# Shaping a minibinder against ribosomal protein eS4

The target was the S4 RNA-binding domain of eS4, a small ribosomal subunit protein from Sulfolobus acidocaldarius. The site combined an exposed strand edge, a hydrophobic patch and an acidic stretch of helix.

Target sequence: VPLAILLKYYLKAVDTTREAKRIIFDGKVLVDGKVRRDYKYPVGLMDVVEIPSADLRVRIIPDNVRYLTTINISREDAKYKFVRIMN

Starting binder, 84 residues: DDKEILNFGNWAVIVPIGFLSEETVYNMLMTLARLAIFEAKSIEEEIKNIEEMIEAIKRQLPDKPAAQEVIKFLEKRLEYLRSQ

Predicted structure:
């Protein structure tokens, strides 16, 4: 899922795609603790997305068998990172 | 930095384990448990994933009370699955 789509449609943190692109380009959005300025940056299962200025922290988790959703997480929950081990 | 890498089968966690509250350790381990269940495509695979998760938790976090609670949850689910 592109980062801008997550902000607009999943988090509803912004009203427009242009607004999402602006805050991402301005360096206000972190993915897994690192600033990402690419609005197309791919975010997926177990990634953490933060907007510190808005005190917003979510993790992308499974919802039902085949859908992804976000949940709000604490600052402490943002301190650990899940990494997929590939064969 | 004080982060460790803990391995739980298909997932690893990079975590400052000594600095997290028991509640946060519980949330982390329950998330891993739910992933093990979510990724299974059959009852047999779910049993295998849960057995491996229990072993990984016991090996890496034997002294955390939160770990014991998650193990209890997983063992109860194993009992249910094995009776099906």
């Amino acid at each position: 899922v592109p980062l801008a789509i997550l902000l607009k449609y999943y988090l509803k943190a912004v009203d427009t795609t242009r607004e999402a692109k602006r805050i991402i380009f301005d360096g206000k959005v972190l993915v897994d603790g690192k600033v990402r300025r690419d609005y197309k940056y791919p975010v997926g299962l177990m990634d953490v997305v933060e907007i510190p200025s808005a005190d917003l922290r979510v993790r992308i988790i499974p919802d039902n068998v085949r859908y992804l959703t976000t949940i709000n997480i604490s600052r402490e929950d943002a301190k650990y990172k899940f990494v997929r081990i590939m064969n | 930095d004080d982060k460790e890498i803990l391995n739980f089968g298909n997932w690893a966690v990079i975590v400052p384990i000594g600095f997290l509250s028991e509640e946060t350790v519980y949330n982390m381990l329950m998330t891993l448990a739910r992933l093990a269940i979510f990724e299974a495509k059959s009852i047999e695979e779910e049993i295998k994933n849960i057995e491996e998760m229990i072993e990984a938790i016991k090996r890496q976090l034997p002294d955390k009370p939160a770990a014991q609670e998650v193990i209890k949850f997983l063992e109860k689910r194993l009992e249910y699955l094995r009776s099906q």

All structures were modeled, so every effect on binding is a prediction, not a measurement.

The binder's second strand and the preceding loop formed backbone hydrogen bonds with target K81, V83 and I85. Its first helix ran from target E76 and D77 across Y80 and F82 toward M46 and P62. Each mutant was compared with the parent, the best design so far, and its mutations were kept only if it ranked better. All mutations were in the binder.

## The paired strand and its neighboring helix

I14K/M28I changed strand residue I14, which paired with target K81 and touched V83, and helix residue M28, which lay against target Y80 and F82. The mutant ranked worse. Both replacements kept those contacts, though nearby packing shifted. Placing a lysine near target K81 may have been unfavorable, as may putting a beta-branched isoleucine in the helix.

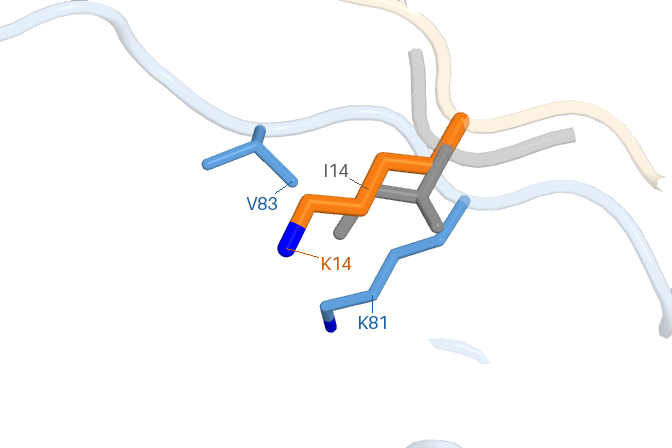
I14K beside target K81 and V83, with the old side chain gray, the new one orange and target residues blue. Dashes in these pictures mark polar contacts in a single prediction; the text goes by what most predictions agree on, which may be fewer bonds.

In N10V/F38A, the old asparagine had bonded through its backbone to target I85, and the phenylalanine had covered target P62 and V65. Predicted binding was essentially unchanged. V10 kept the bond and added packing against target R84, while A38 only grazed P62. Either the ring contributed little or gains elsewhere offset its removal.

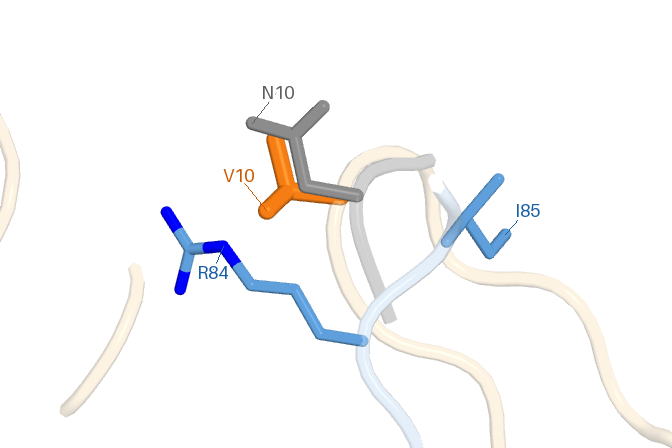
N10V with target R84 and I85.

I37L/A56G altered positions in the first and second helices, neither in steady contact with the target. The ranking held about level. The new residues also stayed off the interface, which probably explains the tolerance.

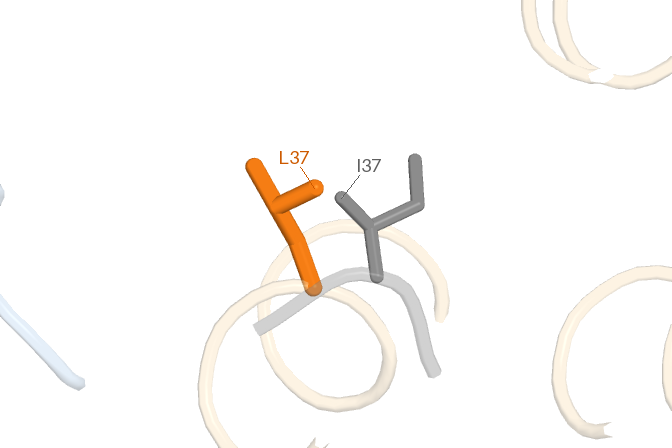
I37L, with no target residue near enough to draw.

G9E/W11V replaced a loop glycine that brushed target I85 and a strand tryptophan that spanned target L45, M46, F82, V83 and R84. Predicted binding was weaker, and the complex could not be modeled reliably. Valine probably covered too little of the hydrophobic patch, although losing the flexible glycine could also have strained the loop.

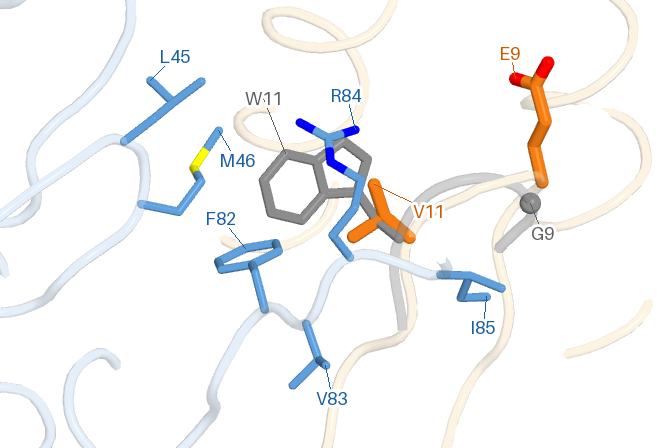
W11V and G9E near target L45, M46 and F82 through I85.

N10L/M28L/T31I involved N10, paired with target I85; M28, on target Y80 and F82; and T31, also on F82. It ranked about the same as the parent. L10 added target R84, and I31 reached target M46 and I71, but L28 lost F82. The extra hydrophobic packing may have been canceled by that loss and by binder E23 approaching the like-charged target E76.

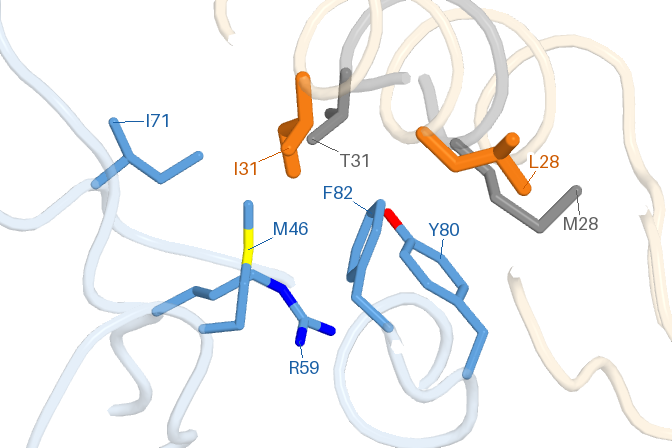
T31I and M28L among target M46, R59, I71, Y80 and F82.

## The acidic patch and the hydrophobic center

V15A/T24S trimmed V15, which touched target Y80, and T24, which hydrogen-bonded to target E76 and rested against E76, D77 and Y80. Little changed in predicted binding. A15 still reached Y80, while S24 gave up some packing and bonded to both acidic residues, plausibly an even trade.

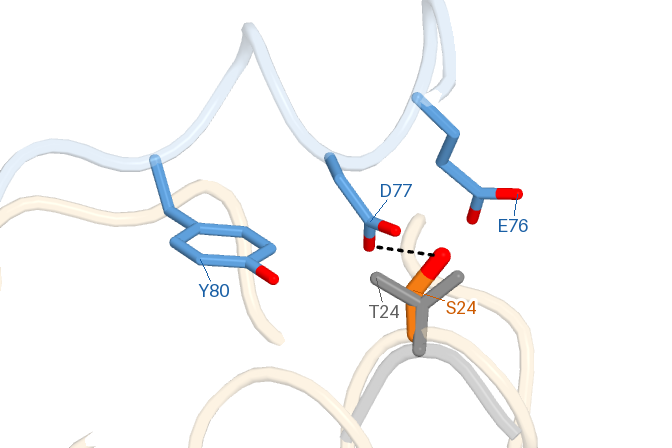
T24S facing target E76, D77 and Y80.

I14K/L20P/T24A combined mutations at I14, beside target K81 and V83, and at L20 and T24, which both contacted target E76. This combination ranked worse. K14 kept its backbone bond but lost V83, P20 moved onto target Y80, and A24 had no hydroxyl to offer E76. That missing hydrogen bond was a plausible cost, though I14K had now appeared in two poorer mutants.

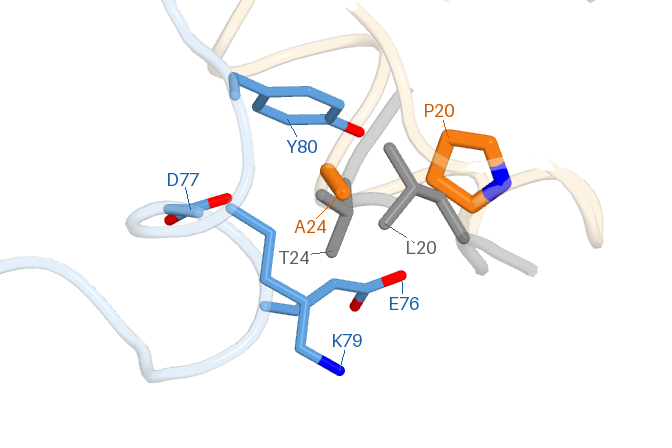
T24A and L20P with target E76, D77, K79 and Y80.

W11R/A33V/V70T exchanged the tryptophan on the target's hydrophobic patch, along with two helix residues that had no lasting target contact. The result was weaker predicted binding, with no dependable placement of the binder. Arginine is long but charged, and probably could not stand in for the broad indole ring. Effects of the other mutations on the fold could not be excluded.

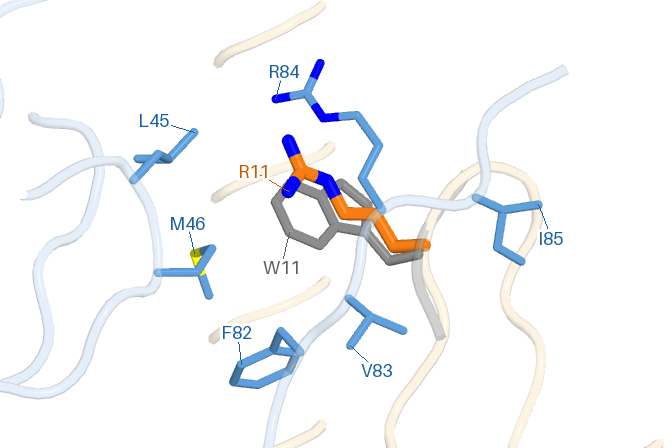
W11R beside target L45, M46 and F82 through I85.

N10W/L35M enlarged the loop residue paired with target I85 and replaced a leucine lying on target M46 and P62. It ranked slightly worse. W10 made only the existing backbone bond. M35 extended to target L45, but binder W11 lost that same contact, and binder I14 and V15 lost packing too. The helix may have gained its contact at the strand's expense.

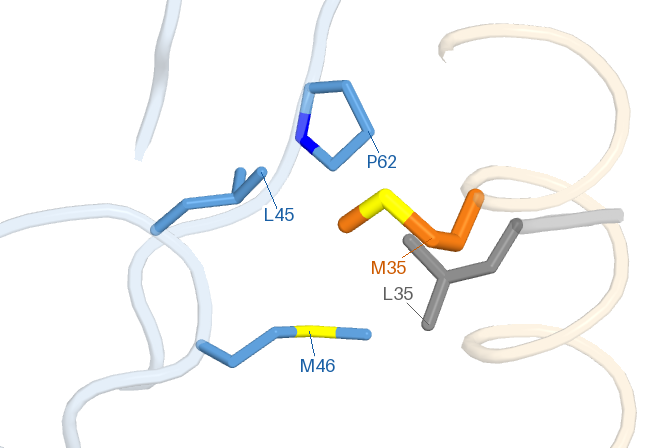
L35M with target L45, M46 and P62.

T24S/N27T changed T24, hydrogen-bonded to target E76, and N27, which sat one helical turn away and only skimmed target D77 and Y80. Predicted binding was stronger, and this mutant became the parent. S24 bonded to both E76 and D77, T27 settled against D77, and the backbone of binder M28 gained a bond to Y80. Small hydroxyl side chains seemed to suit this acidic surface. Since T24S had been neutral alongside V15A, the gain may have needed N27T or the pair together.

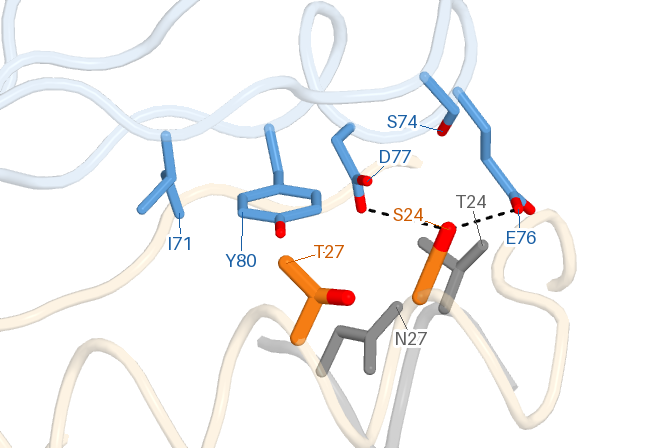
T24S and N27T near target I71, S74, E76, D77 and Y80.

## The strand and the far end of the helix

W11E/I14W/L35W altered three hydrophobic contacts in the new parent: W11 on the patch around target F82, I14 on target V83, and L35 on target M46 and P62. The mutant ranked far worse and yielded no trustworthy bound structure. A charge on the hydrophobic patch and crowding by two new tryptophans were both plausible causes.

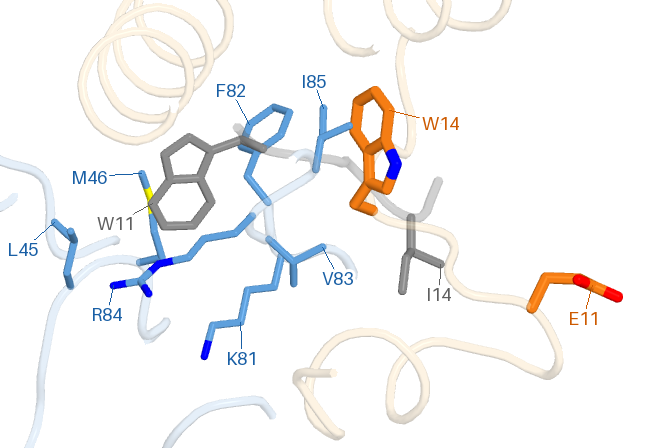
I14W and W11E with target L45, M46 and K81 through I85.

V15A/I37G shortened V15, by now only marginally touching target Y80, and I37, which had no regular target partner. Predicted binding weakened. A15 packed against Y80 and G37 just reached target V65, but binder P16 lost target K79 and Y80, and binder T27 lost target D77. Given the earlier tolerance of V15A and I37L, glycine loosening the helix was the likelier explanation.

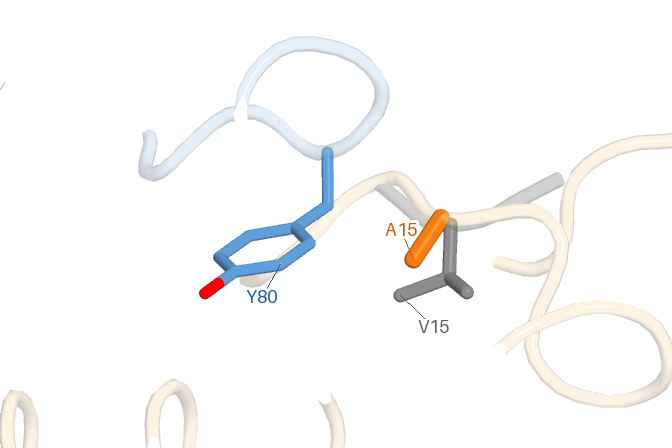
V15A next to target Y80.

V15A/F38Y/L61F again trimmed the valine near target Y80, and also changed F38, now lying across target P62, D63 and N64, and L61, a loop residue off the interface. It ranked better, and all three mutations were carried forward. Y38 kept the same partners, A15 hardly met Y80, and F61 stayed clear of the target. Tyrosine may have suited that partly polar surface, but the contacts did not explain the gain.

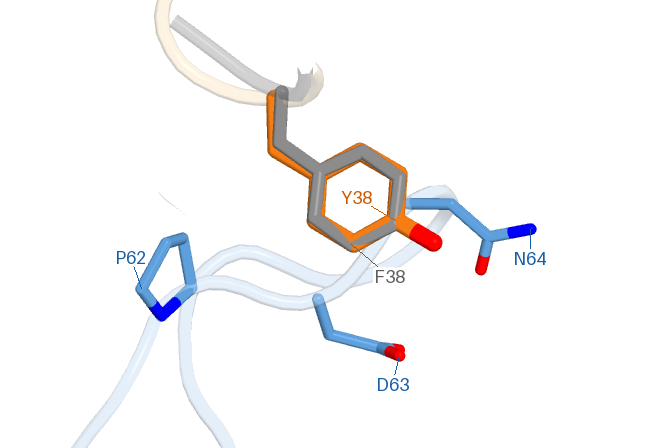
F38Y against target P62, D63 and N64.

## In and around the contact face

Y26R/L29V changed two residues of the first helix, neither of which consistently touched the target. Stronger predicted binding made this the next parent. R26 and V29 formed no steady target contacts either, and binder M28 lost its backbone bond to target Y80. Any explanation was therefore indirect: perhaps the helix packed differently, or added positive charge helped near the acidic patch.

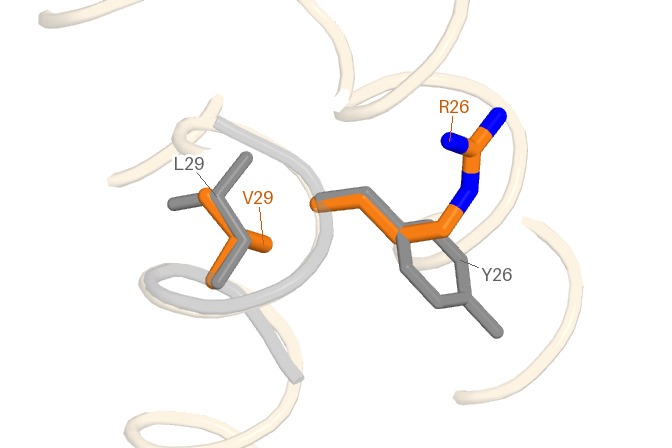
Y26R and L29V, with no target residue close enough to show.

W11E/L20H replaced the tryptophan spanning target L45, M46 and F82 through R84, plus the loop leucine on target E76. It ranked worse than the parent. E11 formed a salt bridge with R84 but abandoned the hydrophobic contacts, while H20 hydrogen-bonded to target Y80. The new polar interactions apparently could not repay the lost nonpolar coverage, consistent with every other mutant lacking W11.

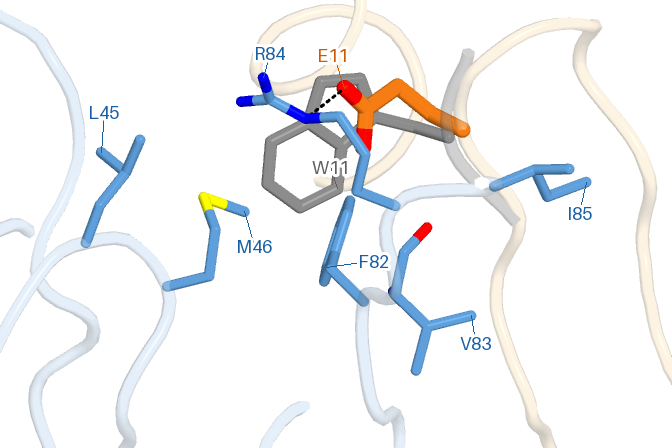
W11E near target L45, M46 and F82 through I85.

T27Y/T31I enlarged two threonines, T27 on target D77 and T31 on target M46 and F82. Predicted binding was far weaker. Y27 hydrogen-bonded to target R59 and touched I73, D77 and Y80, and I31 added target I61. However, binder L20 and S21 lost contacts with target E76, and binder V13 lost Y80. Because T31I had been tolerated in another combination, the bulky tyrosine was the likelier cause, perhaps shifting the helix despite its added contacts.

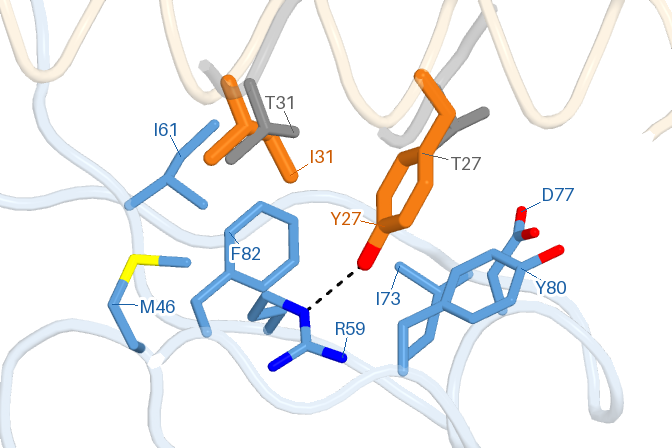
T27Y and T31I among target M46, R59, I61, I73, D77, Y80 and F82.

## The whole interface

The best design carried V15A/T24S/Y26R/N27T/L29V/F38Y/L61F. It ranked far better than the start, and its interface was predicted with moderate confidence.

Final sequence: DDKEILNFGNWAVIAPIGFLSEESVRTMVMTLARLAIYEAKSIEEEIKNIEEMIEAIKRQFPDKPAAQEVIKFLEKRLEYLRSQ

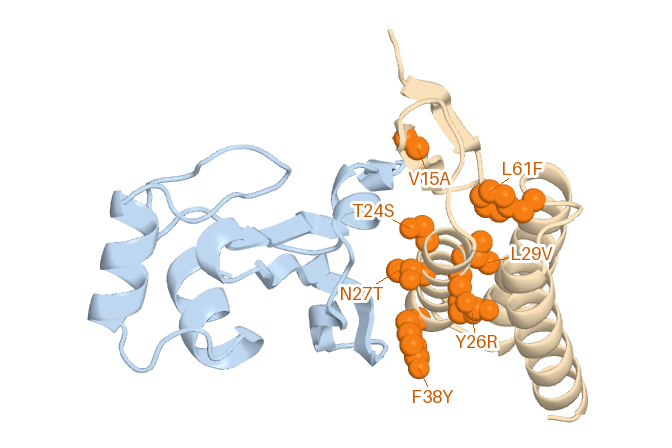
The final complex, with the target pale blue, the binder pale orange and side chains that differ from the start as orange spheres.

The predictions favored a binder whose backbone at positions 10, 12 and 14 paired with target I85, V83 and K81, with W11 spread over the hydrophobic patch. Nonpolar binder residues V13, M28, L32 and L35 covered target Y80, F82, M46 and P62, and I14 covered target V83. Facing target E76 and D77, small hydroxyl residues were preferred: S21, S24 and T27. At the helix's other end, binder R34 and E39 formed salt bridges with target D63 and R84, respectively, and Y38 lay along the rim, although a ring there did not appear essential.

The predictions argued against replacing W11, putting lysine at 14, crowding position 27 or introducing glycine at 37, though each lesson came from combined mutations. Positions outside the interface also appeared in improved mutants, and extra contacts alone did not ensure stronger predicted binding.